The starting design was an antibody Fv set against helices and loops of an EcoRII-type restriction endonuclease C-terminal domain-containing protein from Pseudomonadota. All structures and binding outcomes here were predicted, and none was measured.

Target sequence: MRSIGMRDGADGDEQSIRNAAGSRRARPTGGVRRVKLDVHPGVRVGLALENHLAPLFGALGIRCSRAAVTERRSKPDFLFPGATQYRDPAFDPLRLTMLGVKSTCKDRWRQILPEADRIGTKHLLTLETGISEHQTGEMQSQSVQLVLPRVLHETYSVAQRGWLWDVRGFTNLVLSRQQP

Starting heavy and light chains: VH: EVQLQESGPSLVKPSQTLSLTCSVTGDSIKNREWSWIRKFPGNKLEYMGYIFDKGVYQYHPSLKSRISITRDTSKNQYYLQLNSVTTEDTATYYCASVTLDVWGAGTTVTVSS VL: DIVLTQSPATLSVTPGDSVSLSCRASQSVTKFLHWYQQKSHESPRLLIKYASKSMSGIPSRFSGSGSGTDFTLSINSVETEDFGMYFCQQVRRFPYTFGGGTKLEIK

Predicted structure:
């Protein structure tokens, strides 16, 4: 796998995510070009994505908590470095990160908005191709940063690509925030 | 101690590209996010954007069609490129860490014919 | 964008006076607000982060308070080195906007 801090270079983490998530769950849509992704056989994309990300974070030395309860009983999919730090009012909020994970997100990305009040920018990892400029504009206005494998960026407009993050960059940033 | 120093032209003609360099000493630029901020005449400050690496950056929405922030880890430098400048881009430009606890000295850029 | 309104625009005082500078946000930024000092011909200096956390080396006469939309920077017993511009900045939502500044000047 590329870029999620795996030792063999920048590309390893994204390839593992692509392999786990798969491209065989293409959505039928008029006019939208689907990017084909390799998927590890027998893994449901939604649940499998979270289950593949957790071991990858561990292998990269990234600390996190899964589904920890935050304000208003919200449960972000991942908190970095973890729930203990999130609940410590002395811990620097700039070193906190949250990641929502939605293999297909359409309007469901709004579900992450009430999560993790201490974190200004909320990250959302998705495998959804070709999300409209209207939807990504709304994400930007709500301080939601979209993260997806680099190969999927080509399914987005040129204007959108100037805003998208790739998975390798995200994991490297989170790891850097956890250094002393 | 981390230190930042801006360099580049002090005068740029309208429609040209403004290119600035921030030289960083005392830390490797790959270890954190780095910002560009500008201060217009009249004391208005604008956070232009930041970079961590080529896959992780953010640009002010009003600038995103014209701005590029890049880095070169081998030189321990990061850069601002602002295309198609007008006189409204006249400002003092600062490089700074993303947490804004470390700032460069600033460089004044005038856009005029 | 979140608009930050600072008041007053100018504050004229004698050294020894105590002052309060106001910053109001157009929507809640919780505690994601920073305060900066900028003297003539210098770069900005971060004084207070997250509304109330003083940076290392900042004199104790500086303190910050507030949450949500209303924030205050207090300077107890102003010293001659304190004159200059003061800016607030929100870091809740990108773009991280600044207030228009308050000029603290000698009466």
């Amino acid at each position: 796998m590329r870029s999620i801090g795996m030792r063999d270079g920048a590309d390893g983490d994204e390839q593992s995510i692509r392999n786990a998530a798969g491209s065989r769950r293409a959505r039928p849509t008029g006019g939208v070009r689907r990017v084909k992704l390799d998927v590890h056989p027998g893994v449901r994309v939604g649940l499998a994505l979270e289950n593949h990300l957790a071991p990858l974070f561990g292998a990269l030395g990234i600390r996190c908590s899964r589904a920890a309860v935050t304000e208003r009983r919200s449960k972000p999919d991942f908190l970095f470095p973890g729930a203990t730090q999130y609940r410590d009012p002395a811990f620097d909020p700039l070193r906190l990160t949250m990641l929502g994970v939605k293999s297909t997100c359409k309007d469901r990305w709004r579900q992450i908005l009430p999560e993790a009040d201490r974190i200004g920018t909320k990250h959302l990892l998705t495998l959804e191709t070709g999300i409209s400029e209207h939807q990504t504009g709304e994400m930007q206005s709500q301080s939601v940063q979209l993260v997806l494998p680099r190969v999927l960026h080509e399914t987005y407009s040129v204007a959108q690509r100037g805003w998208l993050w790739d998975v390798r960059g995200f994991t490297n940033l989170v790891l850097s925030r956890q250094q002393p | 101690e981390v230190q930042l120093q801006e360099s580049g032209p002090s005068l740029v003609k309208p429609s040209q590209t403004l290119s600035l360099t921030c030289s960083v000493t005392g830390d490797s630029i790959k270890n954190r996010e780095w910002s560009w901020i500008r201060k217009f005449p009249g004391n208005k400050l604008e956070y232009m954007g930041y970079i961590f690496d080529k896959g992780v950056y953010q640009y002010h929405p009003s600038l995103k069609s014209r701005i590029s922030i890049t880095r070169d880890t081998s030189k321990n430098q990061y850069y601002l490129q602002l295309n198609s400048v007008t006189t409204e881009d006249t400002a003092t430009y600062y490089c700074a860490s993303v947490t804004l606890d470390v700032w460069g000295a600033g460089t004044t850029v005038t856009v005029s014919s | 964008d979140i608009v930050l309104t600072q008041s007053p625009a100018t504050l004229s005082v004698t050294p020894g006076d105590s002052v309060s500078l106001s910053c109001r946000a157009s929507q809640s930024v919780t505690k994601f607000l920073h305060w900066y000092q900028q003297k003539s011909h210098e770069s900005p200096r971060l004084l207070i982060k997250y509304a109330s956390k003083s940076m290392s080396g900042i004199p104790s006469r500086f303190s910050g308070s507030g949450s949500g939309t209303d924030f205050t920077l207090s300077i107890n017993s102003v010293e001659t080195e304190d004159f200059g511009m003061y800016f607030c900045q929100q870091v809740r939502r990108f773009p991280y906007t600044f207030g228009g500044g308050t000029k603290l000047e000698i009466k």

Numbering runs sequentially along each chain. Heavy CDR2 lay across the target from Arg161 to Ser176, with heavy Phe52 and Val56 against a helix and heavy Tyr57 making hydrogen bonds nearby. Heavy Glu33 formed a salt bridge with target Arg177. The light chain covered target Asp92 to Leu94, Asp117 to Gly120, and Ser143. Each trial was compared with the parent sequence, the best design up to that point.

## Trial 1: heavy G55N

Heavy Gly55, in CDR2, made a main-chain hydrogen bond to the backbone of target Asp166. As far as predicted binding went, G55N was detrimental, and it was dropped. The variant could not be placed reliably, so it is only an inference that asparagine fitted poorly where the backbones met.

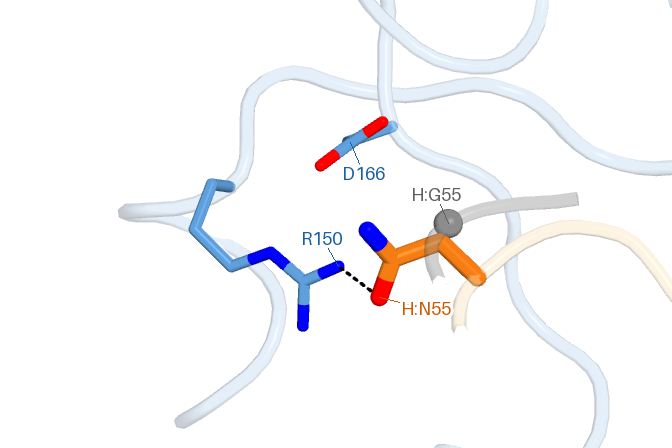
Heavy G55N, with the old residue in gray, the new one in orange, and target Arg150 and Asp166 in blue. Each close-up shows one of several predicted models, with close polar atoms joined by dashes; only those that persist from model to model count as bonds in the text.

## Trial 2: heavy V56M and Q58F

In CDR2, heavy Val56 rested on target Trp165 and Gly169, while heavy Gln58 only grazed target Gln145 and Trp163. For modelled binding, V56M with Q58F was very harmful, and the parent sequence stood. No dependable complex emerged. Methionine may have been too long for valine's niche, but the two substitutions were not separated.

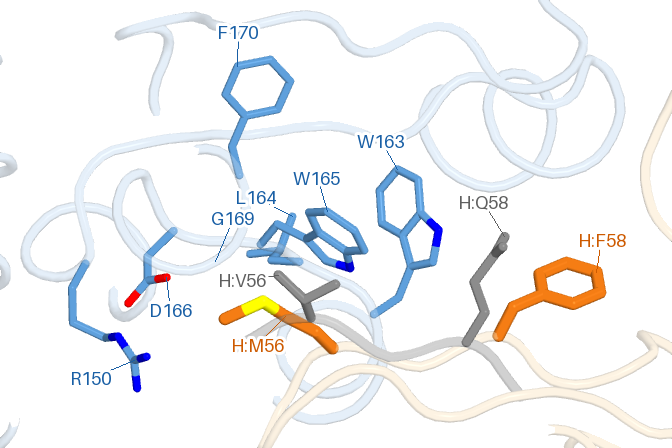
Heavy V56M and Q58F, with target residues including Trp163, Trp165 and Gly169.

## Trial 3: heavy E33M

Heavy Glu33, in CDR1, lay against target Leu173 and paired with target Arg177. Binding was computed for the E33M variant, and the result was a large loss relative to the parent sequence, which was retained. The variant's position was uncertain. Methionine could offer leucine a nonpolar surface but had no charge for arginine, so the missing salt bridge was the likely cause.

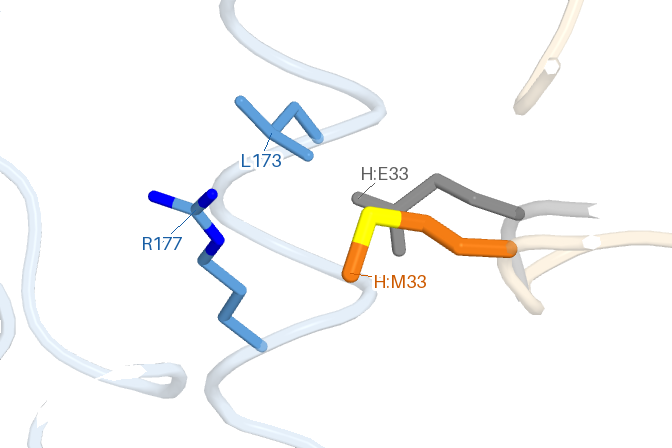
Heavy E33M with target Leu173 and Arg177.

## Trial 4: heavy G55K and light K49Y

Heavy Gly55 bonded to the backbone of target Asp166, and light Lys49, a framework residue, formed a salt bridge with target Asp92. Under G55K and K49Y, predicted binding was far worse, and neither was kept. There was no trustworthy structure to inspect. Crowding at heavy position 55, loss of the light-chain charge, or both could have been responsible.

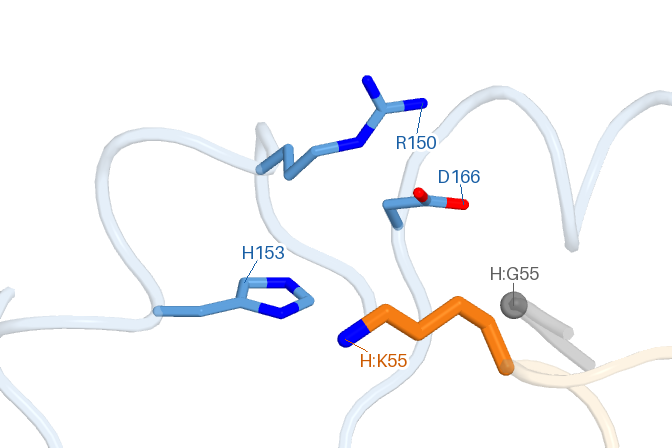
Heavy G55K with target Arg150, His153 and Asp166.

## Trial 5: light F94H

Light Phe94, in CDR3, only brushed target Ser143. When F94H was introduced, the modelled complex was tighter, and this became the parent sequence.

The backbone of light His94 now hydrogen-bonded to target Ser143, and light Arg93 settled against target Gln142 and bonded to its backbone. Heavy Tyr50 lost its packing with target Trp165, and light Tyr50 its bond to the backbone of target Leu94. The smaller, more polar ring probably helped CDR3 sit against this polar patch.

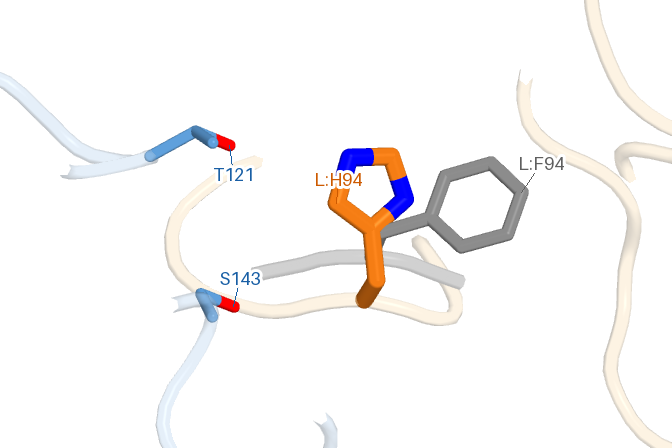
Light F94H with target Thr121 and Ser143.

## Trial 6: heavy E33Q and V56L, light Y50H

Heavy Glu33 engaged target Leu173 and Arg177, heavy Val56 met target Trp165 and Gly169, and light Tyr50, in CDR2, lay on target Pro93. The sequence containing E33Q, V56L and Y50H was predicted to bind far more loosely and was set aside. It had no well-defined placement. Glutamine kept glutamate's shape without its charge, again suggesting the salt bridge, although either companion substitution could have contributed.

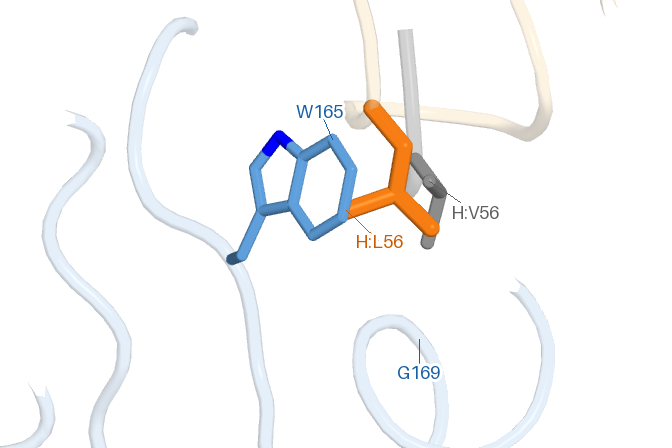
Heavy V56L with target Trp165 and Gly169.

## Trial 7: heavy F52Y, light Y50I and H94S

Heavy Phe52 covered target Asn172, Leu173 and Ser176, light Tyr50 touched target Pro93, and light His94 bonded through its backbone to target Ser143. As far as predicted binding went, F52Y with Y50I and H94S was strongly detrimental, and all were dropped. Without a reliable model the cause stayed open. An added hydroxyl against the helix and the loss of an aromatic face over proline were both plausible costs.

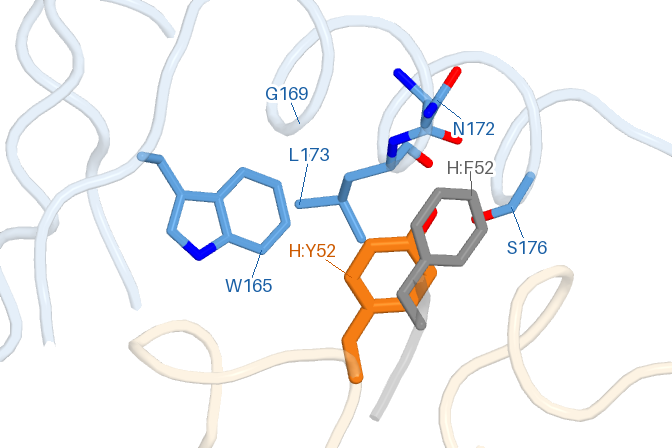
Heavy F52Y with target Trp165, Gly169, Asn172, Leu173 and Ser176.

## Trial 8: light R92Y

Light Arg92, in CDR3, hydrogen-bonded to the backbone of target Asp117 but sat near the like charge of target Lys122. For computed binding, R92Y was harmful, so arginine stayed.

Light Tyr92 lay on target Gly120 without that hydrogen bond. Heavy Val56 gained contact with target Leu173, and light Phe32 and Tyr50 with target Pro93 and Asp92 respectively, while light Arg93 lost its packing against target Gln142. In this background, the losses apparently outweighed both the new packing and the relief of repulsion.

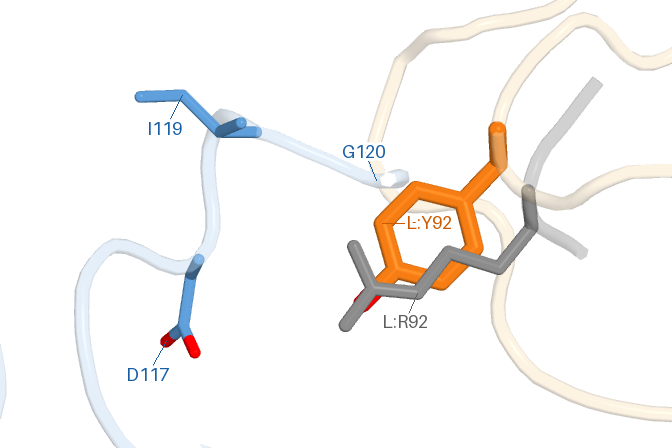
Light R92Y with target Asp117, Ile119 and Gly120.

## Trial 9: heavy G55S

In the current parent sequence, heavy Gly55 only skimmed target Leu164 and Trp165. Binding was modelled for the G55S variant, and the result was approximate parity, leaving the parent sequence unchanged. Heavy Ser55 hydrogen-bonded to target Arg150 and Asp166. A small hydroxyl side chain seemed to fit, though its bonds may only have repaid the cost of shedding water.

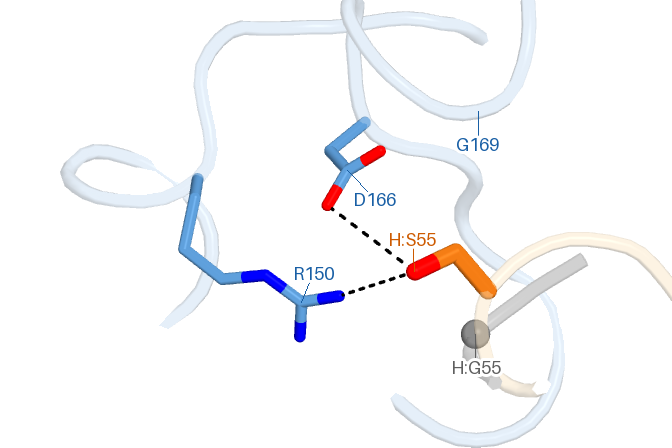
Heavy G55S with target Arg150, Asp166 and Gly169.

## Trial 10: light K49Y

Light Lys49 still paired with target Asp92 from the framework. Under K49Y alone, predicted binding was far worse, and lysine was retained. No convincing arrangement of the complex was found. Tyrosine removed the positive charge and added a bulky ring beside light CDR2, and either could have mattered. This substitution might therefore have been enough to explain trial 4.

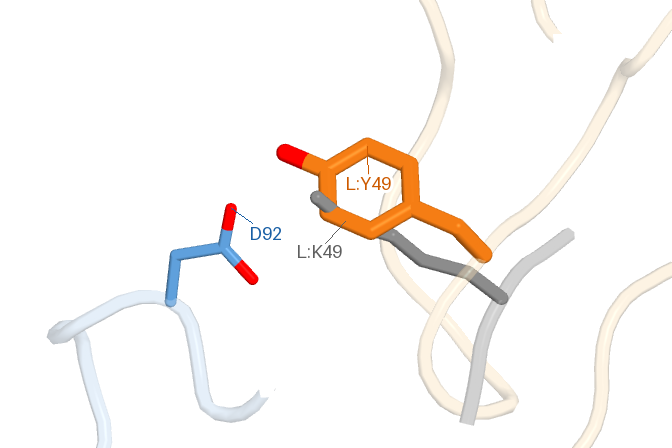
Light K49Y with target Asp92.

## Trial 11: heavy G55S and T99S, light S52T

Heavy Gly55 lightly touched target Leu164 and Trp165, heavy Thr99 in CDR3 leaned on target Leu94, and light Ser52 in CDR2 had no consistent contact. When G55S, T99S and S52T were introduced, the predicted complex was tighter, and all three entered the parent sequence.

Heavy Ser55 again bonded to target Arg150 and Asp166, heavy Ser99 scarcely reached target Leu94, and light Thr52 found no steady partner. Since G55S alone had been neutral, one or both companions probably mattered, but the contacts did not show how.

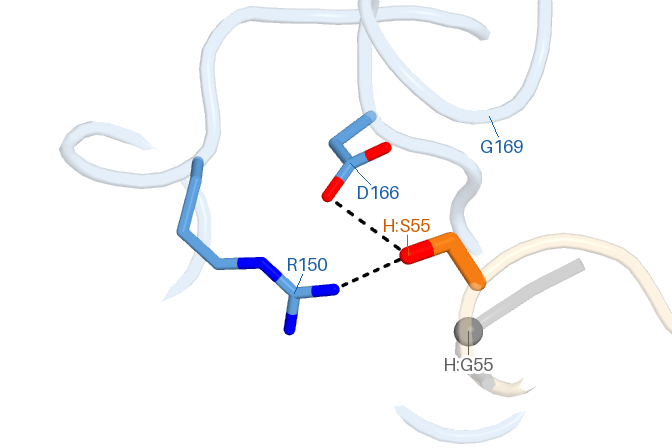
Heavy G55S alongside target Arg150, Asp166 and Gly169.

## Trial 12: heavy D53S and light F32L

Heavy Asp53, in CDR2, grazed target Asn172, while light Phe32, in CDR1, lay across target Arg118, Ile119 and Gly120. The sequence containing D53S and F32L was predicted to bind more tightly and was carried forward.

Heavy Ser53 made no lasting contact, and light Leu32 only skimmed target Asp117 to Gly120. Light Tyr50 gained hydrogen bonds to target Asp92 and the backbone of target Leu94, while light Arg92 lost one it had by then formed to the backbone of target Gly120. The smaller leucine may have let the light chain resettle, though removing the heavy-chain charge could also have helped.

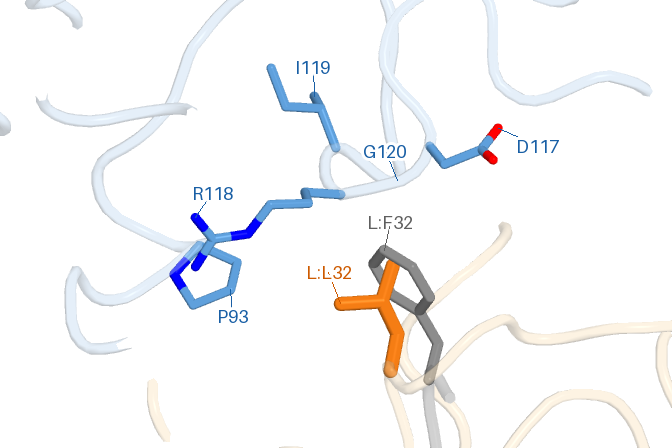
Light F32L with target Pro93 and Asp117 to Gly120.

## Trial 13: heavy N31S, light R92Y and R93K

Heavy Asn31, in CDR1, bonded through its backbone to target Ser176. Light Arg92 remained near target Lys122, now without its hydrogen bonds, and light Arg93 touched and bonded to target Gln142. As far as predicted binding went, N31S with R92Y and R93K was beneficial, giving a new parent sequence.

Heavy Ser31 kept the backbone bond. Light Tyr92 rested on target Gly120 and this time bonded to the backbone of target Asp117, while light Lys93 lay against target Gly120 and Ser143. Light Lys49 lost its salt bridge to target Asp92. Compared with trial 8, light Arg92 had less to lose, and altered neighbours may have suited tyrosine, but no single substitution could be credited.

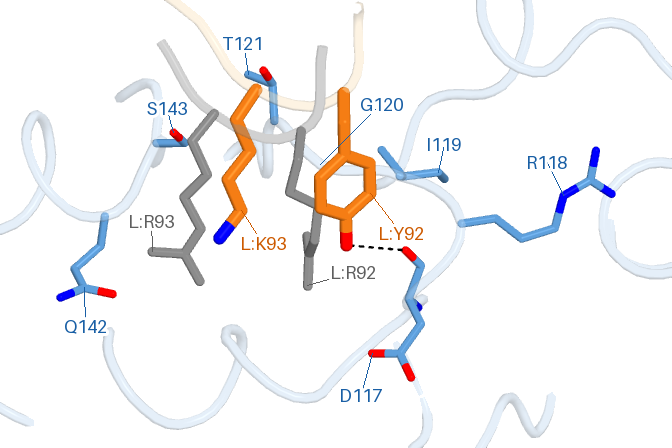
Light R92Y and R93K with target Asp117 to Thr121, Gln142 and Ser143.

## Trial 14: heavy E33T and S55H, light K53M

Heavy Glu33 still engaged target Leu173 and Arg177. Heavy Ser55 hydrogen-bonded to target Asp166, and light Lys53, in CDR2, to the backbone of target Ala90. For modelled binding, E33T with S55H and K53M was very harmful, and none was kept. The variant could not be positioned with confidence. Three polar contacts were put at risk together, and histidine may also have crowded heavy position 55.

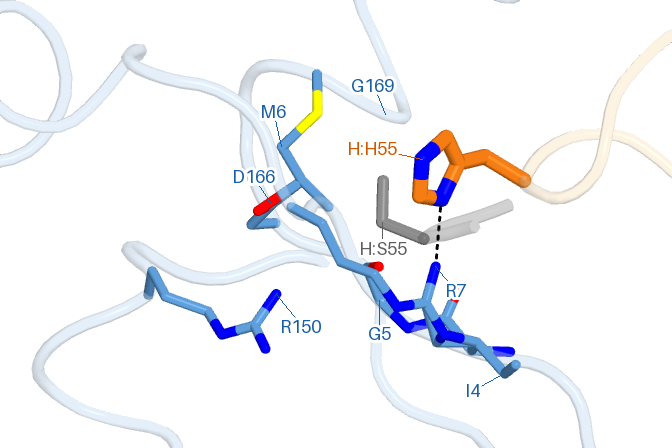
Heavy S55H with target residues including Arg150, Asp166 and Gly169.

## Trial 15: light Y50H and Y92L

Light Tyr50 covered target Asp92 and Pro93 and hydrogen-bonded to the aspartate. Light Tyr92 met target Gly120 and bonded to the backbone of target Asp117. Binding was computed for the variant with Y50H and Y92L, and the result was a large loss, so both tyrosines stayed.

Light His50 still touched target Asp92 and Pro93, and light Leu92 lay on target Arg118 and Gly120, but both hydrogen bonds were gone. Packing alone was apparently insufficient at one or both sites.

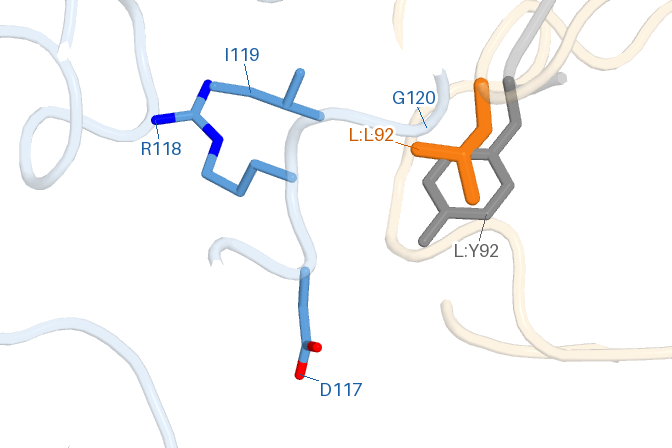
Light Y92L with target Asp117 to Gly120.

## Trial 16: heavy E33V and S99D, light Y92P

Heavy Glu33 contacted target Leu173 and Arg177, heavy Ser99 brushed target Leu94, and light Tyr92 engaged target Asp117 and Gly120. Under E33V, S99D and Y92P, predicted binding was far worse, and the parent sequence stood. No reliable complex was obtained. Valine could not form the salt bridge, aspartate put a charge near leucine, and proline could have distorted light CDR3, but their shares were unresolved.

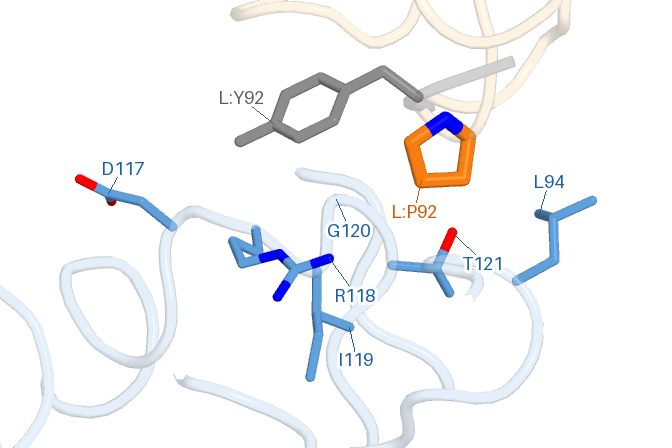
Light Y92P laid onto the parent sequence's pose, with target Leu94 and Asp117 to Thr121.

## The resulting design and what the target favors

The best design came from trial 13 and was predicted to bind far better than the start, with a confidently modelled interface. It carried heavy N31S, D53S, G55S and T99S, and light F32L, S52T, R92Y, R93K and F94H.

Final heavy and light chains: VH: EVQLQESGPSLVKPSQTLSLTCSVTGDSIKSREWSWIRKFPGNKLEYMGYIFSKSVYQYHPSLKSRISITRDTSKNQYYLQLNSVTTEDTATYYCASVSLDVWGAGTTVTVSS VL: DIVLTQSPATLSVTPGDSVSLSCRASQSVTKLLHWYQQKSHESPRLLIKYATKSMSGIPSRFSGSGSGTDFTLSINSVETEDFGMYFCQQVYKHPYTFGGGTKLEIK

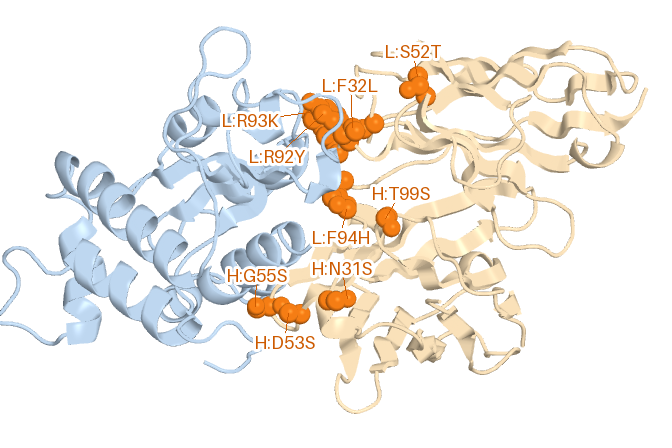
The final complex, with the target in pale blue, the binder in pale orange, and side chains that differ from the start as orange spheres.

On the heavy chain, the predictions favor an acid at position 33 opposite target Arg177. Every variant lacking that glutamate fared far worse, though only E33M tested it alone. They also favor keeping heavy Phe52 and the compact Val56 against the target helix, on the evidence of combined substitutions. Heavy position 55 suits glycine or serine beside target Asp166. Heavy Tyr57 bonded to target Gly162 and Trp165 at both start and finish but was never varied.

On the light chain, the predictions favor tyrosines that both pack and hydrogen-bond, at position 50 against target Asp92 and Pro93 and, in the final background, at position 92 against target Asp117 and Gly120. Histidine is preferred to phenylalanine at light position 94, and lysine to tyrosine at light position 49, even though that lysine's salt bridge did not persist. The changes they argue against are neutralizing heavy Glu33, adding bulk at heavy positions 55 and 56, and trading the light-chain tyrosines for residues that keep the packing but lose the hydrogen bonds.